Nanobody design against a MoaD/ThiS family protein

The site on this MoaD/ThiS family protein from Chloroflexota posed a mixed chemical problem. An exposed strand edge offered backbone hydrogen bonds, while the helical surface beside it placed leucine, alanine and proline among charged side chains. A binder had to cover the nonpolar patch without stranding the polar groups around it. All structures and binding outcomes here were computed predictions, not measurements.

Target sequence: MTVRFTGELRSLAGQGSMLLSLEEGATLRDAIVAAGELASPAFAEQAIRPFLEGKPGVPLLLLNRRLCSGSELDRMVGEGDVVAFVLPMEGG

Starting nanobody sequence: EVQLVESGGGLVQPGGSLRLSCTTSTSLFDFPILGWYRQAPGKQRELVASITPRGVRQYADSMKGRFTISRDNARNTVFLEMNNLTTEDTAVYYCNAAEDIPDYGRVNYWGQGTQVTVSS

Backbone model:
Amino acid sequence: MTVRFTGELRSLAGQGSMLLSLEEGATLRDAIVAAGELASPAFAEQAIRPFLEGKPGVPLLLLNRRLCSGSELDRMVGEGDVVAFVLPMEGG
Amino acid sequence: EVQLVESGGGLVQPGGSLRLSCTTSTSLFDFPILGWYRQAPGKQRELVASITPRGVRQYADSMKGRFTISRDNARNTVFLEMNNLTTEDTAVYYCNAAEDIPDYGRVNYWGQGTQVTVSS
Repeated sequence: MTVRFTGELRSLAGQGSMLLSLEEGATLRDAIVAAGELASPAFAEQAIRPFLEGKPGVPLLLLNRRLCSGSELDRMVGEGDVVAFVLPMEGG
Repeated sequence: EVQLVESGGGLVQPGGSLRLSCTTSTSLFDFPILGWYRQAPGKQRELVASITPRGVRQYADSMKGRFTISRDNARNTVFLEMNNLTTEDTAVYYCNAAEDIPDYGRVNYWGQGTQVTVSS
């Protein structure tokens, strides 16, 4: 599966995209936790942790171009899926 | 104190395969991320593959499924299986272990590297 980082999130993550291989049965939570861990401690603390805690101002999460909320983190993901972290529109 | 020792490098013909291994002086459970990087002459060191303690693997896009990273926590060892090698894979390959320290950041430990040469 692929993880993409957009805008200023690319600098925080240290890369624009990430190709992951997860075990069968992995969830969206497993994927974003691993993405944060592999990207950087700063991304994990500033983007992943606040999102998991439901805090305002966190990046939006898309799964296959569909917006996902924290309530959907137990959905299964696998090969071919694309997760994207995008920043909300300016003016917030 | 932390030592990473690579082995398995060498000379191989195009289309060939190699398996790199790296043994650490400490338990792999002490490090969240293990990885392999490479540096070709005149280029910067680049990620080849990395693996989390829970087995999630990351690969550079250019590997095209030719390379596989794995780890054996019981033997403090990380592996890189490289298949269908080309001359563009010629580089020094470095083993890496990353430790995340709260409020400080990521500390990287490196081996001395092992030369992989793909040549007719």

Residues were numbered sequentially along each chain, not by an antibody scheme. In the starting binder, CDR2 lay along the strand, with R57 and Y59 bonded backbone to backbone to target S21 and L19, respectively. Binder Q58 hydrogen-bonded to target Q15 and rested against M18 and L38, while binder V56 met target L20, L22 and A34. Binder I33 and T52 also touched target L38, and in CDR3, D100 and R106 lay against target P41.

1. The Y59R mutant looked like a better binder than the starting design in the prediction. In CDR2, the tyrosine had contributed a backbone hydrogen bond to target L19. Arginine kept that bond, packed against L19, hydrogen-bonded to target S21 and formed a salt bridge with target E79. Its long, flexible side chain apparently reached partners that the rigid ring had not. The change was carried forward.

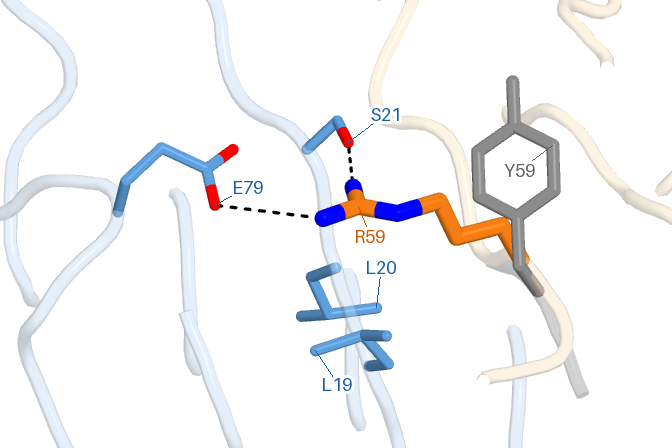
Y59R near target L19, L20, S21 and E79, with the old side chain gray, the new one orange and target residues blue. Dashes in these pictures mark polar contacts in a single prediction; the text follows the consensus of the predictions, so the two can differ.

2. R57L yielded a binder predicted to grip the target far less firmly than the best design so far. Binder R57 had paired with target S21 through its backbone, which leucine could in principle also do, but the mutant could not be placed reliably. The contacts did not explain the loss, although a nonpolar side chain may have suited this CDR2 position poorly. R57 stayed.

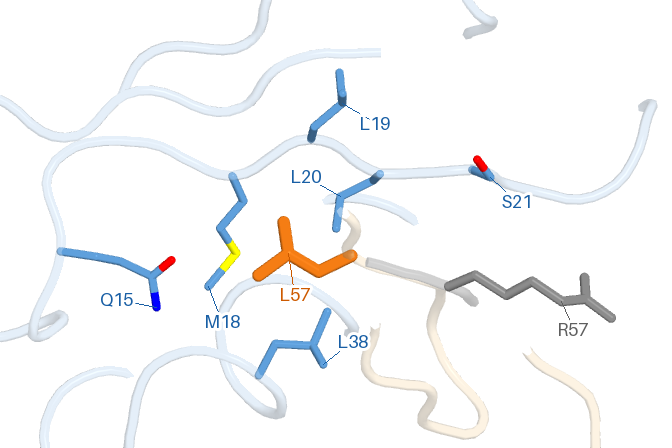
R57L laid onto the earlier design's pose, near target L19, L20 and S21.

3. The predicted consequence of R106Y was greatly weakened binding. This CDR3 arginine had hydrogen-bonded to the backbone of target E37 and leaned on target P41, and no dependable complex emerged with tyrosine. Carbonyls at the end of a helix welcome a positively charged hydrogen-bond donor, a role the neutral ring probably could not fill. The change was dropped.

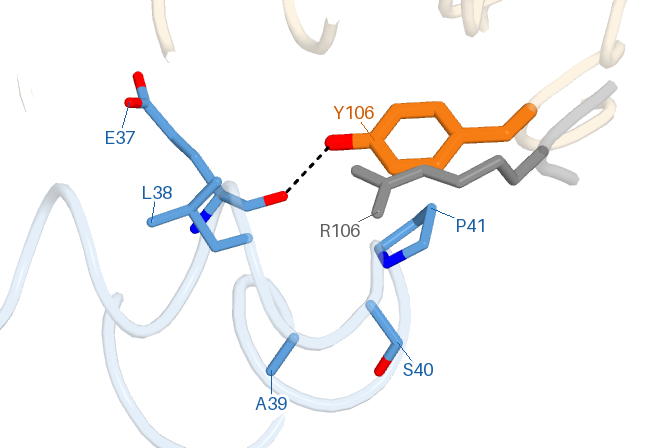
R106Y beside target E37, L38, A39, S40 and P41.

4. The R106L mutant was modelled as a far worse binder than the best design so far, and its position on the target was uncertain. Leucine could offer nonpolar surface to target P41, but its side chain had no donor for the backbone of target E37. Together with the tyrosine result, this suggested that hydrophobic bulk could not replace arginine, which was retained.

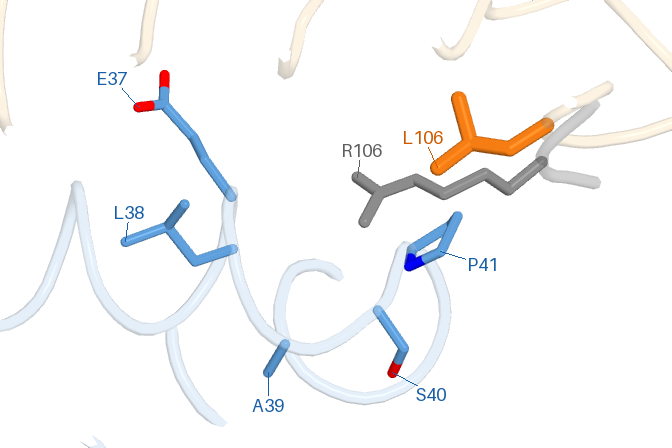
R106L laid onto the earlier design's pose, beside target E37, L38 and P41.

5. I33M with Q58M gave a binder expected to hold the target far less firmly than the best design so far. In CDR1, I33 had packed against target E37 and L38. In CDR2, Q58 had bonded to target Q15 and touched M18, L20 and L38. The methionines removed a branched side chain and a polar amide at once, and with no trustworthy pose, neither could be singled out. Both were discarded.

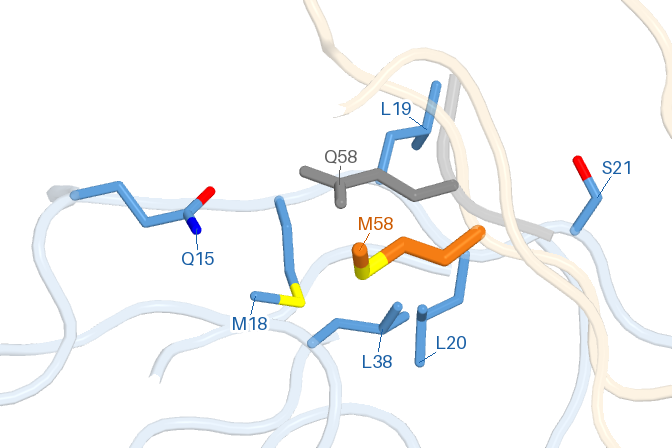
Q58M among target Q15, M18, L20 and L38.

6. The computed consequence of I33D with R59K was much weaker binding, with no reliable bound arrangement. Aspartate put a negative charge where binder I33 had met target E37 and L38, plausibly causing repulsion and a loss of packing. Lysine kept the charge of binder R59 but might not have reproduced its bonds to target S21 and E79. The effects could not be separated, and neither change was kept.

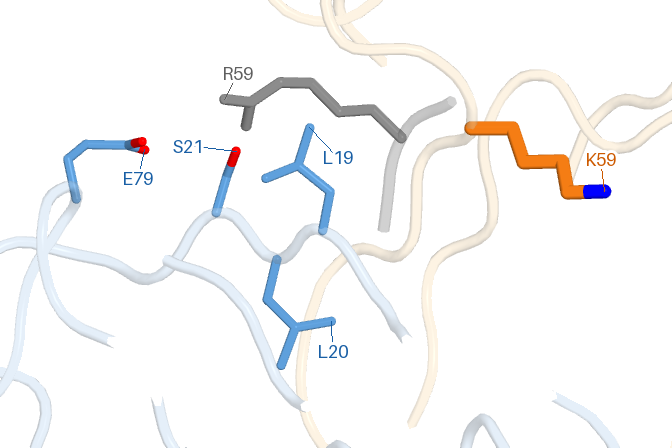
R59K laid onto the earlier design's pose, near target L19, S21 and E79.

7. The G55F and D100T mutant looked, in the model, like a far worse binder than the best design so far. Binder G55 had only grazed target S21, and binder D100 had rested on target P41. The new contacts could not be assigned with confidence. Phenylalanine may have strained a CDR2 turn suited to glycine, or threonine may have disturbed CDR3. The pair was set aside.

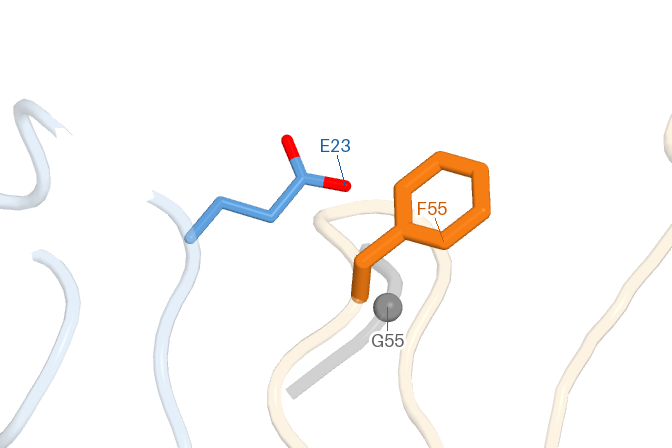
G55F shown with target E23.

8. I33V with G105S yielded a binder predicted to grip more firmly than the best design so far. The smaller valine kept its contact with target L38 but gave up E37, while serine, like the glycine before it, only brushed target P41. Elsewhere, binder Y104 gained packing against target P41 and E45, and binder V56 and Q58 lost contact with target L20. A small shift that seated CDR3 better may have explained the gain, though neither change was tested alone. Both were carried forward.

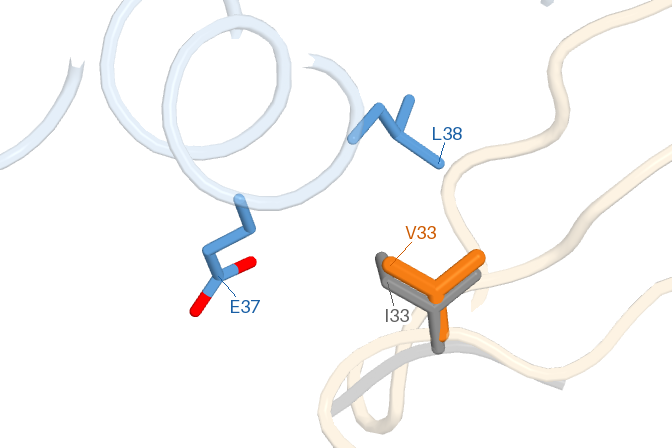
I33V beside target E37 and L38.

9. The predicted consequence of V56R with S105L was weakened binding. Binder V56 had packed against target L22 and A34, whereas arginine kept only A34. Binder L105 still made little contact with target P41. Binder R106 gained a hydrogen bond to the backbone of target A39, but this was evidently not enough, perhaps because a large charged group fitted poorly at binder position 56. Neither change was adopted.

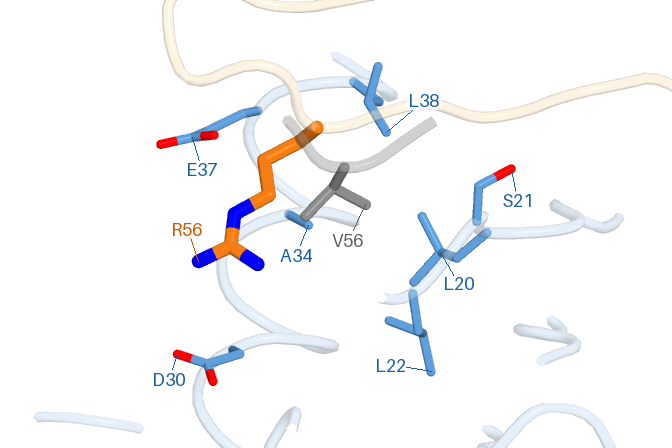
V56R among target L22, D30, A34 and L38.

10. The V56A and K57-bearing mutant, made by V56A with R57K, looked like a better binder than the best design so far in the prediction. Alanine gave up valine's packing on target L22 and A34, only skimming those residues, S21 and L38. Lysine kept the backbone bond to target S21 and the positive charge. The contacts did not account for the gain, although smaller side chains may have let the paired strands settle more easily. Both changes were carried forward.

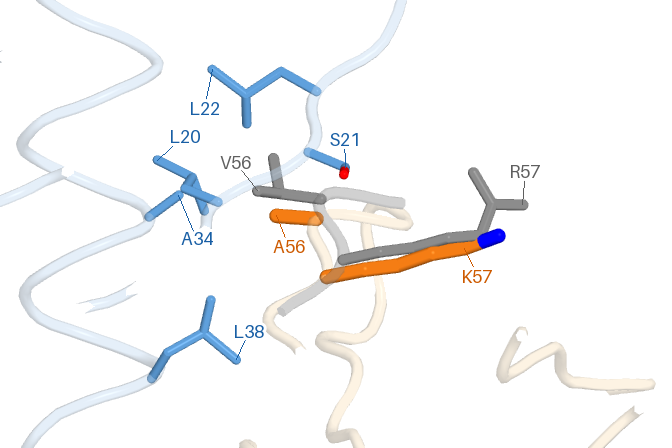
V56A and R57K near target S21, L22, A34 and L38.

11. S50N gave a binder expected to hold the target about as firmly as the best design so far. At the start of CDR2, both serine and asparagine scarcely reached target L38. A salt bridge appeared between binder R54 and target D30 without any clear benefit. The position seemed to tolerate a modest neutral side chain, and S50 stayed.

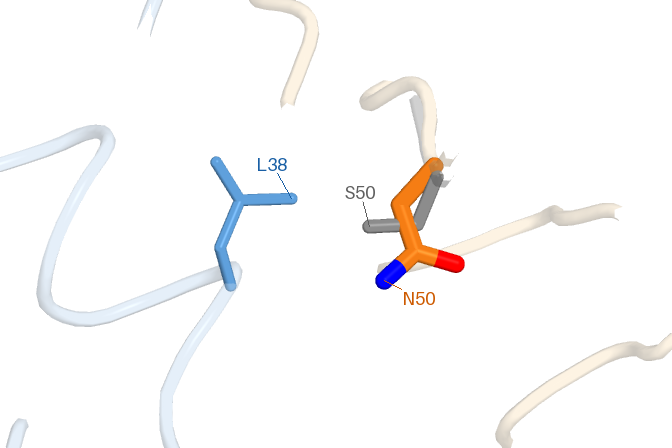
S50N beside target L38.

12. The modelled consequence of A56W with K57M was greatly weakened binding. Tryptophan spread across target L22, E23, D30 and A34, where alanine had made only glancing contact, and methionine kept the backbone bond to target S21. More contact thus did not mean a better design. The ring may have screened acidic groups from water, or losing the charge at binder position 57 may have been costly. Both were dropped.

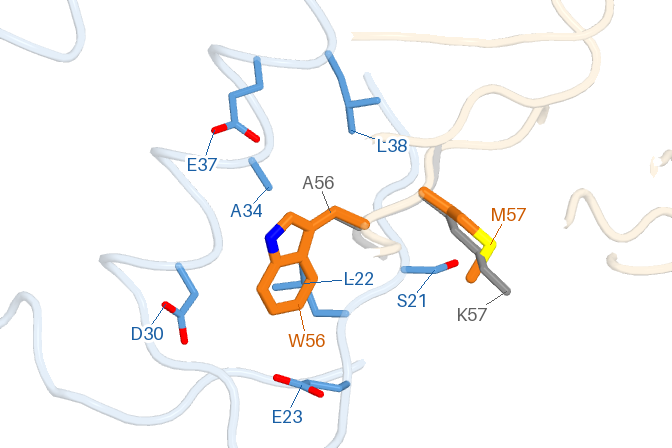
A56W and K57M near target S21, L22, E23, D30 and A34.

13. The S50D mutant was predicted to be a far worse binder than the best design so far. Serine had sat just within reach of target L38, and aspartate gave no credible placement. Because the similarly sized asparagine had been tolerated, charge was the likely problem: a carboxylate is costly to bury beside a leucine. S50 was retained.

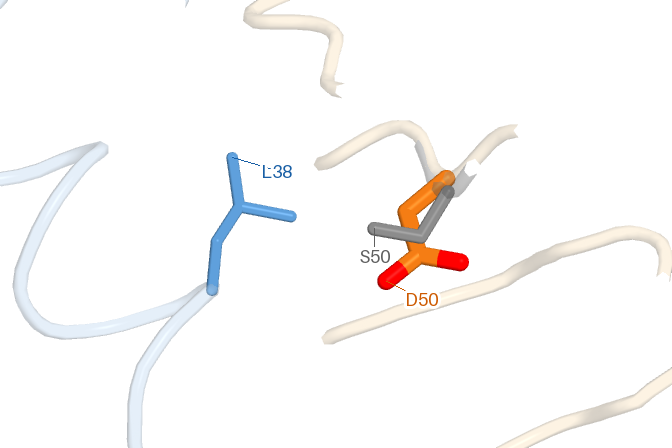
S50D beside target L38.

14. I51W with K57Y yielded a binder computed to grip far less firmly than the best design so far. In CDR2, tryptophan remained as marginal to target L38 as isoleucine had been. Tyrosine kept the backbone bond to target S21 and added packing against it. These contacts left the loss unexplained. Tryptophan might have crowded the nanobody's own fold, or the lysine's charge might have been missed. Neither change was kept.

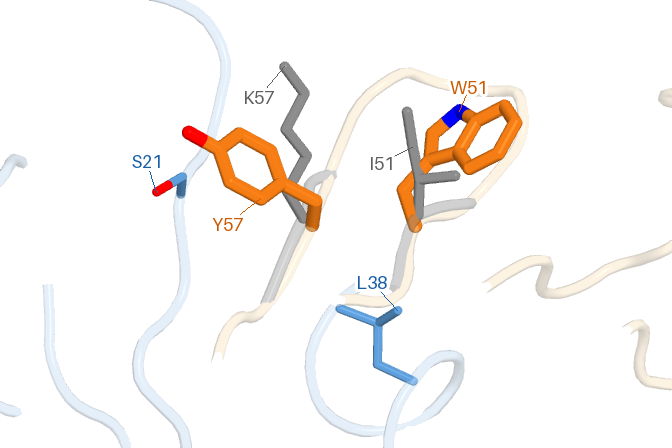
K57Y and I51W with target S21 and L38.

15. The predicted consequence of S50R with R106K was much weaker binding. Unlike serine, binder R50 packed against target L38 and bonded to its backbone. Binder K106 still touched target P41 but lost arginine's hydrogen bonds to the backbone of target E37 and L38. Lysine may have lacked the geometry to span those carbonyls, though burying a charge at binder position 50 could also have hurt. The pair was discarded.

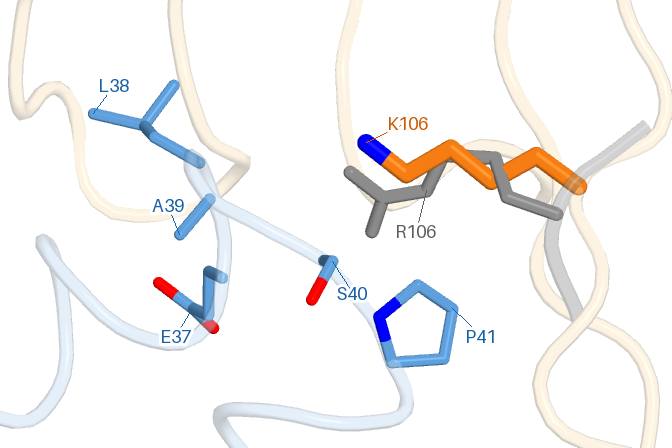
R106K beside target E37, L38, A39, S40 and P41.

16. The V33I and R106N mutant looked, as modelled, like a far worse binder than the best design so far. Isoleucine regained contact with target E37 alongside L38, while asparagine stayed against target P41 but lost the backbone bonds to E37 and L38. Binder Q58 gained a bond to the backbone of target L38, and binder D100 left target P41. Asparagine's short reach was a plausible cause, though it was not isolated. Neither change was adopted.

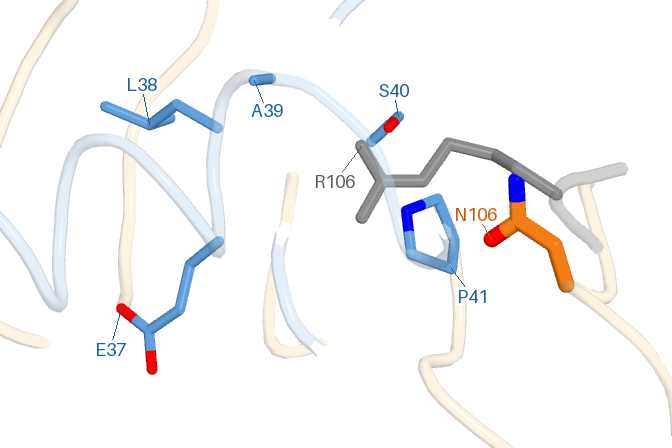
R106N beside target E37, L38, A39, S40 and P41.

17. Q58M gave a binder predicted to grip about as firmly as the best design so far. Methionine lost the hydrogen bond to target Q15 but kept the packing against M18 and L38, suggesting that packing mattered more here. This pointed to I33M, or the combination, as the difficulty in mutant 5, although the surrounding sequence had since changed. Q58 stayed.

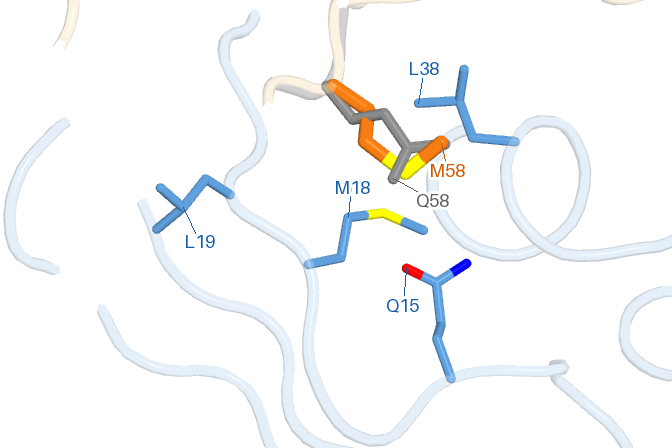
Q58M among target Q15, M18, L19 and L38.

The best design overall was mutant 10, which carried I33V, V56A, R57K, Y59R and G105S. It was predicted to bind far better than the start, and its interface was modelled with confidence.

Final sequence: EVQLVESGGGLVQPGGSLRLSCTTSTSLFDFPVLGWYRQAPGKQRELVASITPRGAKQRADSMKGRFTISRDNARNTVFLEMNNLTTEDTAVYYCNAAEDIPDYSRVNYWGQGTQVTVSS

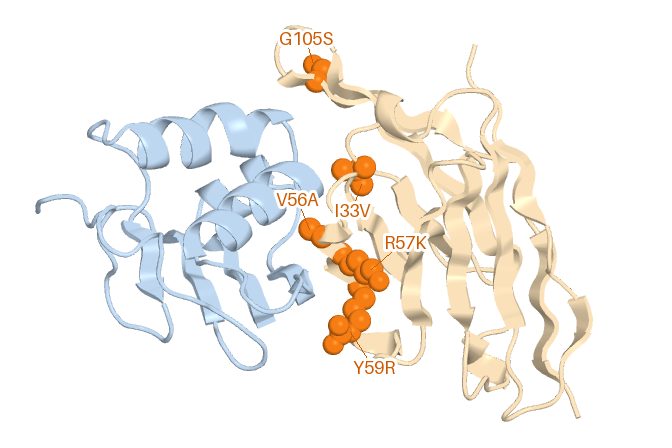
The whole final complex, with the target pale blue, the binder pale orange and side chains that differ from the start as orange spheres.

Along the target's strand, the predictions favored backbone pairing from binder K57 to target S21 and from binder R59 to target L19, with positive side chains at both positions. R59 also bonded to target S21 and joined framework D61 in packing against target L19, although its salt bridge to target E79 was absent from the final model. Binder V33, T52 and Q58 covered target L38, with methionine an acceptable substitute at 58. On the helices, binder R54 formed a salt bridge with target E37, binder D100, Y104 and R106 surrounded target P41, and Y104 packed against and bonded to target E45.

The predictions also favored arginine at binder position 106, bonded to the backbone of target E37 and L38, a small side chain at 56 and a small neutral one at 50. They argued against replacing R106 or placing aspartate at 50. Less certainly, since most of these changes came in pairs, they disfavored uncharged residues at 57, an acid at 33 and bulky side chains at 51, 55 or 56.